# A minibinder against a Methylobacterium Cro/Cl family regulator

The binder covers a surface of helices and loops where exposed aromatic rings lie among polar and charged side chains. This surface belongs to the target, a Cro/Cl family transcriptional regulator from an unclassified Methylobacterium. All structures and binding outcomes here are a model's in silico predictions, not measurements.

Target sequence: MYAHQTKLVTEDVLELRREGGRYVRELREAAGLTQRQLAALIKVEFYTFVSQIETGRGRIPPHSYQLWADALGVDVKDFVLDLMQFYDPVTYNILNTDVIARRCLGEAVRTGL

Starting binder: HEKLYSKEELIEMLLEEEEIRKYITRKQLRRYFAALPYNNGLPPDYLFTEEEARNIFEDMKDQAEHFKELREAAGLGPIEDDQ

Predicted complex (target, then binder):
């Protein structure tokens, strides 16, 4: 058995970061903000941190979630839940399996995949 | 076996670039790298690959241009003009 799983997990993490970055970029563009304007609202000295996050080279730190959500004009709980699918998919899947099963009582078998 | 870079090595390499050191101080670069573990999820003693170093150089060149624009709007030249 070869250790190909290590490479795939690493590449999966990178792709999830890129997807999360695109999600953040779309929110910023919908809010009508440049990266420099967003950086000012979230109070970072280096606006390239926004670019890093949007291209998947970084993640939004948890202590900043509220400030980012406010700047982007979105609900912080929805924002954090959406980000979790990119930053912590294991936790996201555990939490959302329970929510999906509760919502779809007659469809619990479908969500158990 | 890829060459790996410490943040201290990258800071000194960045400051060798004229376009960067004109508009970004060593203290600012130290703050940039100190923030990386919390903003990007990297450990404090993370070693950077060559590709990551190149990305940081591109980012710092873009950042230096932004600081240049801010300084010019305030009527200021490069850092060190007060020599």

Binder helices 3 and 4 lie across the target's F46, Y47, T48, F49 and Q52, with the target's E45, R36 and R57 offering salt bridges. Each round alters the template, meaning the best design so far.

## Helices 3 and 4 around target F46

Round 1 makes Q28I/L36V/Q63F, and predicted binding is much weaker. In the template, binder Q28 hydrogen-bonds to target E45, and binder L36 grazes target F49 and Q52. On helix 4, binder Q63 rests against target F46 and Y47 and hydrogen-bonds to the backbone of Y47 and T48. The variant has no reliable pose to show which change matters.

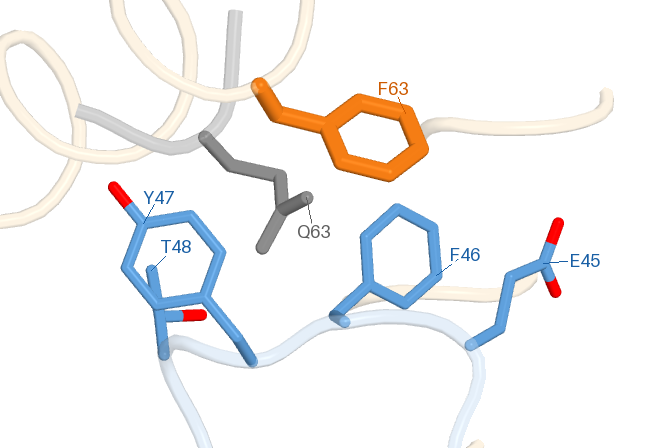
Q63F beside target E45, F46, Y47 and T48, with the old side chain gray, the new one orange and target residues blue. Dashes in these pictures mark polar contacts in a single prediction; the description keeps to bonds found in a majority of the models.

Round 2 tests Q63F alone, which is predicted to destabilize the complex greatly. Again no dependable pose emerges, so this substitution suffices for a loss like that of round 1. A phenyl ring cannot replace glutamine's hydrogen bonds to the target backbone, and may also crowd the site.

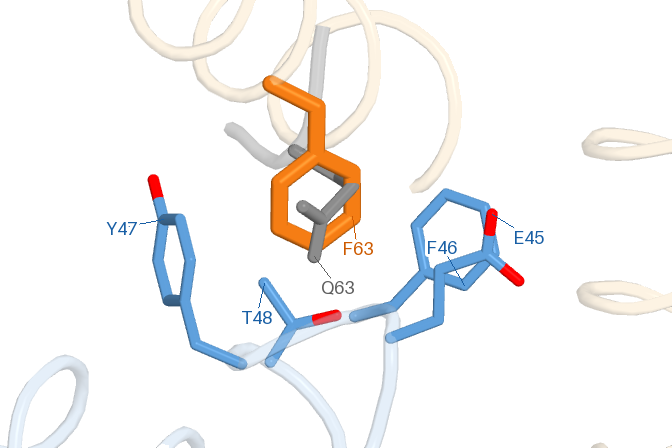
Q63F with target F46, Y47 and T48.

Round 3, Y32I on helix 3, is predicted to diminish binding sharply. Binder Y32 lies against target F46 and F49 and hydrogen-bonds to Q52. Isoleucine has neither ring nor hydroxyl, which probably explains why the binder can no longer be placed with confidence. The starting design remains the template.

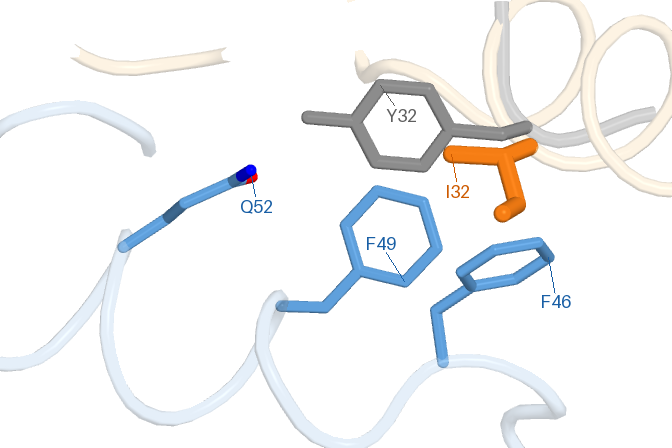
Y32I laid onto the earlier pose, near target F46, F49 and Q52.

Round 4 introduces M60L on helix 4, and the variant is predicted to bind more tightly. Methionine touches target F46, whereas leucine makes no lasting contact. However, the binder shifts, bringing its P37 against target F49, I53 and G58, so the benefit may come from repositioning. M60L enters the template.

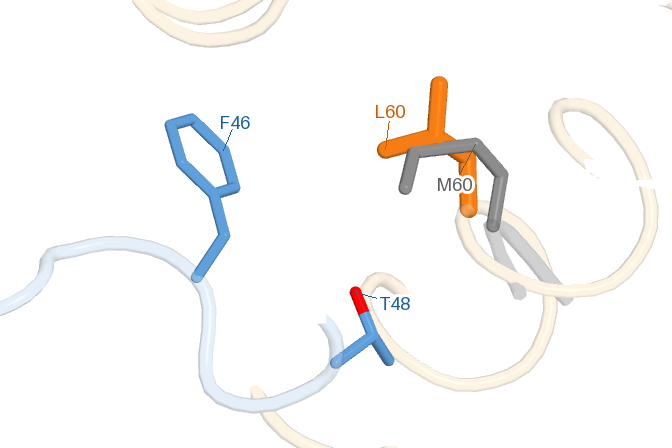
M60L with target F46 and T48.

In round 5, Q63R makes predicted binding far weaker, and the pose is unresolved. Glutamine can accept hydrogen bonds from the backbone of target Y47 and T48. Arginine is longer, positive and a donor, so it is probably mismatched to this site.

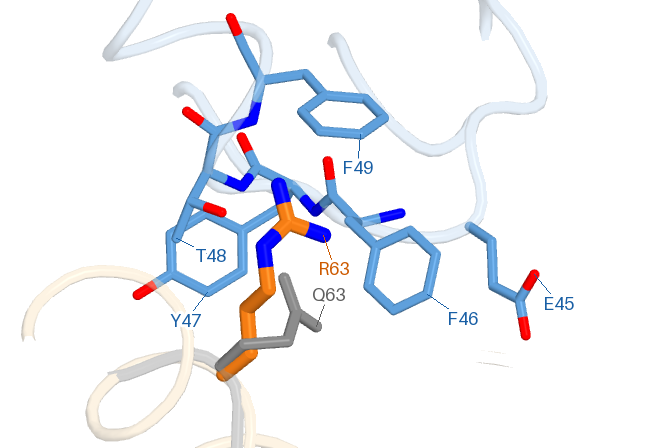
Q63R laid onto the earlier pose, beside target residues E45 through F49.

Round 6 combines R31H/Y32T/N39T and is predicted to destabilize the complex severely. In the template, binder R31 forms a salt bridge with target E45, binder Y32 covers target F46 and F49, and binder N39 has no persistent partner. No credible pose remains. The first two substitutions are the likelier causes, though neither is isolated.

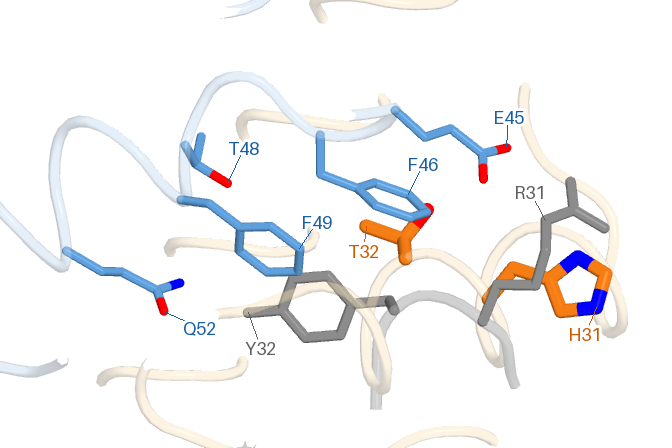
Y32T and R31H laid onto the earlier pose, with target E45, F46, F49 and Q52.

## Target F49 and its surroundings

With E2K/A35D/F67R in round 7, the binder is predicted to bind more weakly. Its position 2 has no stable contact before or after. Binder D35 still meets target F49, but puts a charge against the ring where alanine offers a methyl. Binder R67 gives up phenylalanine's packing on target F46 and only brushes E45, while binder Q63 loses its bond to the target T48 backbone. Poorer nonpolar packing plausibly contributes.

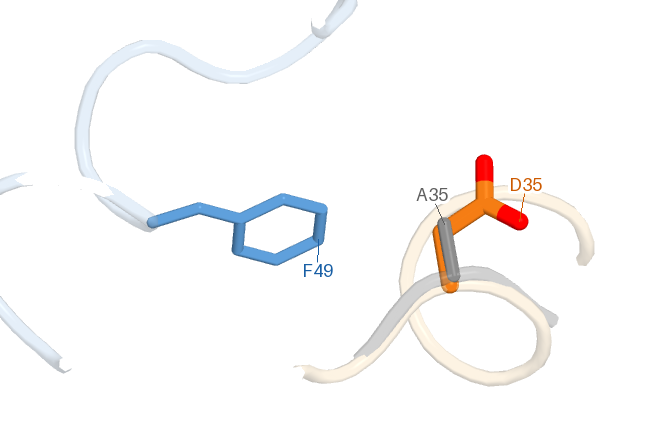
A35D beside target F49.

Round 8 brings R31V/L36Y/Q63E, and predicted binding is much weaker. Binder V31 cannot keep the salt bridge to target E45. Binder Y36 settles against target F49, the pose moves, and binder P37 leaves target F49, I53 and G58. Binder E63 retains the backbone hydrogen bonds and adds one to the target T48 side chain, so the damage may originate on helix 3.

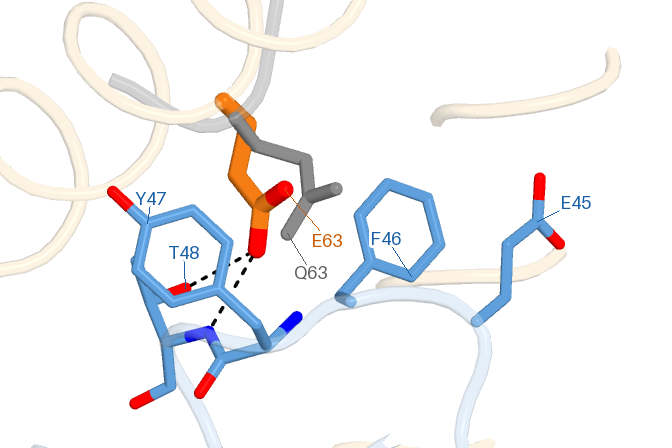
Q63E with target F46, Y47 and T48.

Round 9, L36F/Y38F/E69R, is predicted to diminish binding. In a shifted pose, binder F36 engages target F49 more fully than leucine does, while binder position 38 stays marginal. E69R replaces a salt bridge to target R36 with a nearby like charge, and binder H66 loses its hydrogen bond to that arginine. Repulsion is a reasonable explanation, though it is not tested separately.

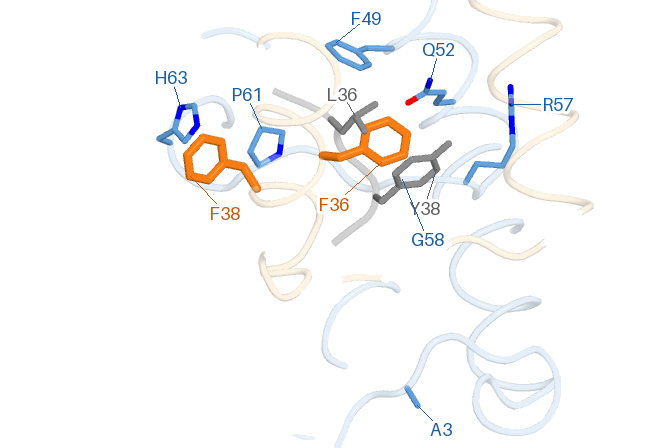
L36F and Y38F among target F49, Q52, R57, G58 and P61.

## The flanks at the target's N-terminus and R36

Round 10 places Y46H in a binder loop, and predicted binding is essentially unchanged. Tyrosine rests on target H4, whereas histidine finds no regular partner and the pose adjusts. That contact appears dispensable, and the template keeps its tyrosine.

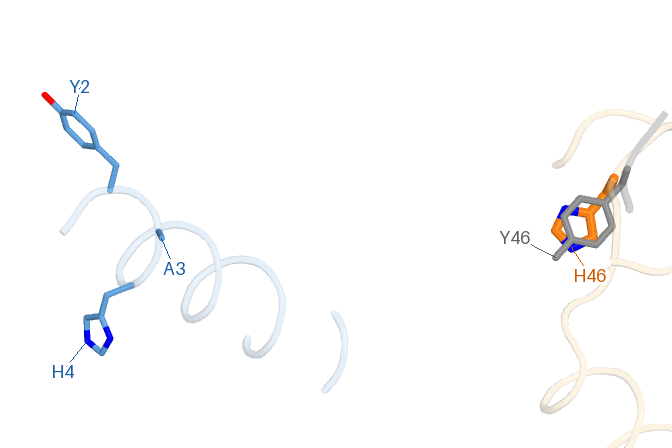
Binder Y46H near target Y2, A3 and H4.

Round 11 applies H66Y/F67L/E69D to helix 4 and is predicted to destabilize the complex. Binder Y66 still lies against target R36 and Y47 but lacks histidine's hydrogen bond. The shorter binder D69 scarcely reaches target R36, and binder L67 loses target F46. Binder Q63 also loses its packing on target Y47 and its bond to the T48 backbone. These losses may add up.

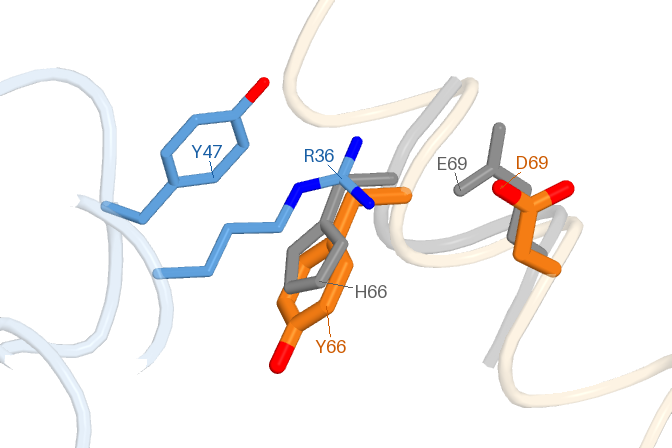
H66Y and E69D with target R36 and Y47.

Round 12 makes Y32L/L42M/E69L, giving far weaker predicted binding and no trustworthy pose. Binder L42 has no consistent contact in the template, but the other substitutions remove the ring against target F46 and F49, the hydrogen bond to target Q52 and the salt bridge to target R36. As in round 3, an aliphatic side chain seems a poor substitute for binder Y32.

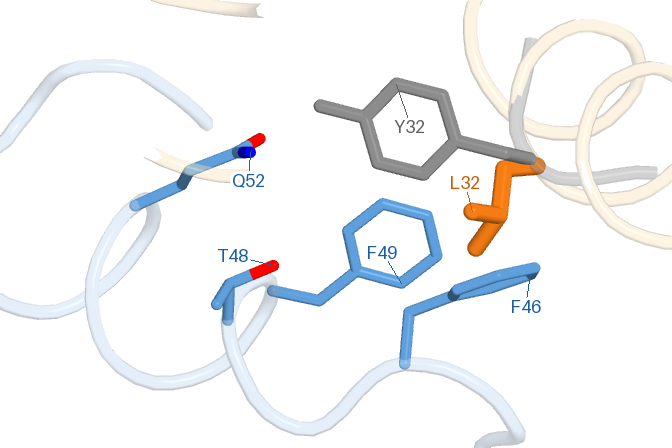
Y32L laid onto the earlier pose, beside target F46, F49 and Q52.

## The target's Y47–T48 backbone and the edges of binder helix 3

In round 13, the Q28M/E52D/Q63Y variant is predicted to bind much more weakly. In the template, binder Q28 hydrogen-bonds to target E45, binder E52 to the target A3 backbone, and binder Q63 to the target Y47–T48 backbone. The variant's placement is uncertain. By analogy with Q63F, the new ring is the main suspect.

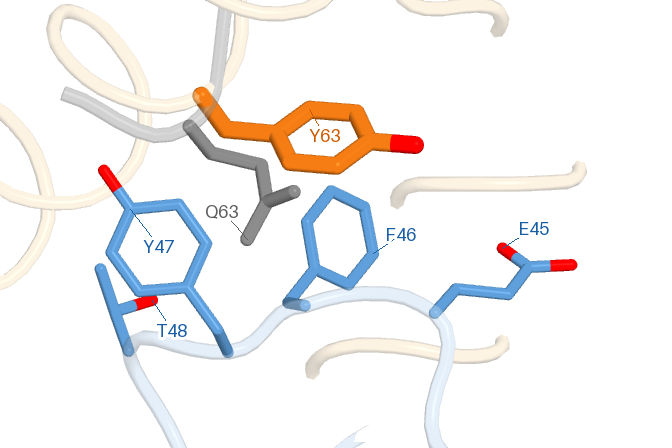
Q63Y with target F46, Y47 and T48.

Round 14 tests Q63D, which is predicted to boost binding greatly. Aspartate gives up packing on target Y47 but keeps the backbone hydrogen bonds and adds one to the target T48 side chain. Nearby, binder L60, D62 and F67 gain contacts with target F46, Y47 and E45, respectively.

Target Y47 and T48 begin a helix, where free backbone NH groups typically welcome a compact, negative acceptor. This would fit the results with rings and arginine, as well as glutamate's similar bonding in round 8, where other substitutions obscure its effect. The template now carries M60L/Q63D.

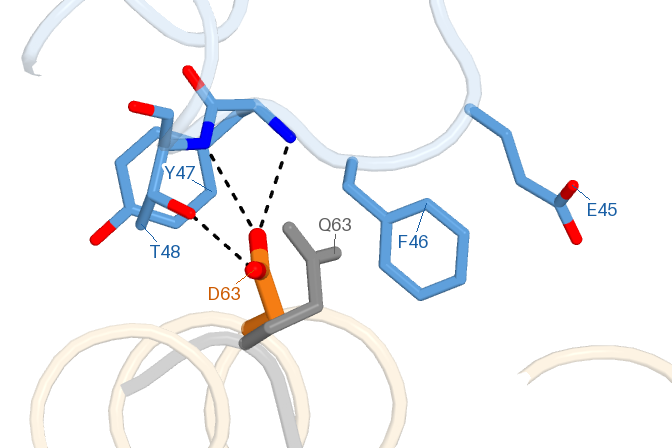
Q63D with target F46, Y47 and T48.

Round 15 combines Q28M/P37T/L60M, and predicted binding is stronger. Binder M28 loses the hydrogen bond to target E45. Binder T37 gives up proline's contacts with target F49, Q52, I53 and R59, while the restored binder M60 touches target F46, as leucine does in the template. Elsewhere, binder I24, Y38 and N40 gain packing on target F46, H63 and Y2, respectively. These gains may outweigh the losses, but no single substitution can be credited. All three pass into the template.

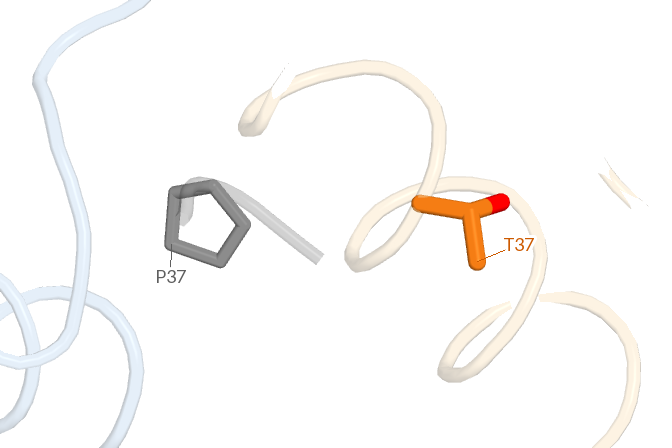
P37T with the old binder laid onto the new pose, and no target residue near enough to draw.

Round 16, L42V/D62M/D63H, is predicted to destabilize the complex markedly. In the template, binder L42 touches target Y2, binder D62 touches target Y47, and binder D63 bonds to target Y47 and T48. The variant has no convincing pose, most plausibly because a ring replaces the small carboxylate at binder position 63.

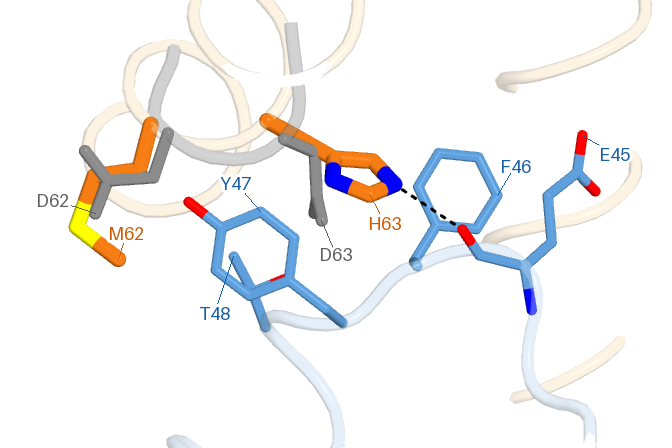
Binder D63H and D62M with target F46, Y47 and T48.

Round 17 introduces Y38E on helix 3, leaving predicted binding about level. Tyrosine leans on target H63, while glutamate holds no contact, suggesting that this packing contributes little. The template stays as it is.

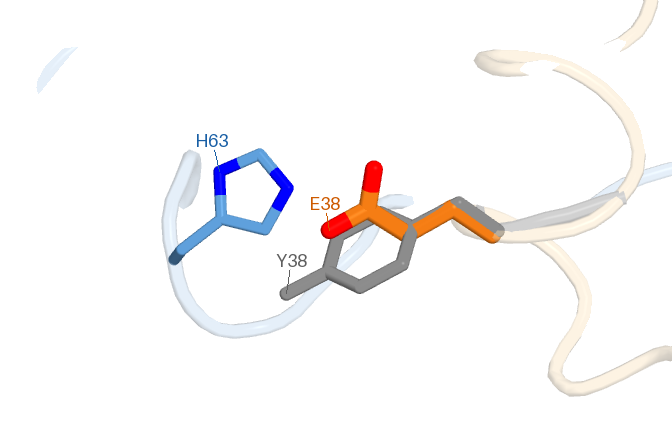
Y38E near target H63.

## The whole interface

The best design comes from round 15 and differs from the start by Q28M/P37T/Q63D. It is predicted to bind much more tightly than the starting design, with a confidently modelled interface.

Final binder: HEKLYSKEELIEMLLEEEEIRKYITRKMLRRYFAALTYNNGLPPDYLFTEEEARNIFEDMKDDAEHFKELREAAGLGPIEDDQ

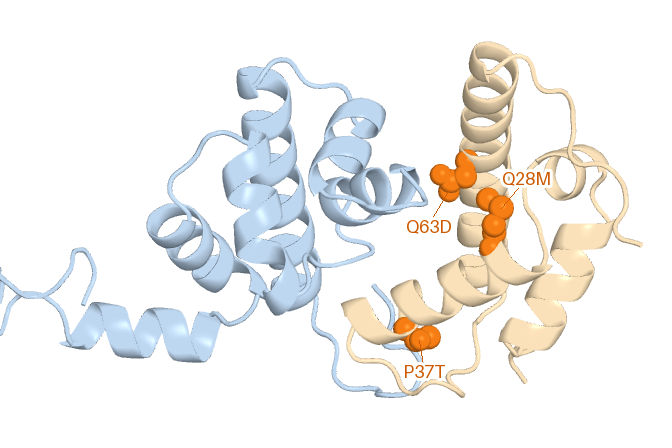
The final complex, with the target pale blue, the binder pale orange and side chains that differ from the start as orange spheres.

The predictions favor a small, negative hydrogen-bond acceptor at binder position 63, facing the backbone of target Y47 and T48. They also favor tyrosine at binder position 32, covering target F46 and F49 while bonding to Q52. Single substitutions support both preferences.

Combined substitutions suggest keeping binder A35 and F67 nonpolar, binder R31 positive opposite target E45, and binder H66 and E69 able to bond to target R36. Binder D59 pairs with target R57 and Q52 but is untested. Binder positions 38 and 46 appear tolerant, and position 60 accommodates methionine or leucine.

The predictions most clearly disfavor rings or arginine at binder position 63 and the loss of binder Y32. More tentatively, they argue against placing charges on the target's F46 and F49 rings or a positive side chain beside its R36.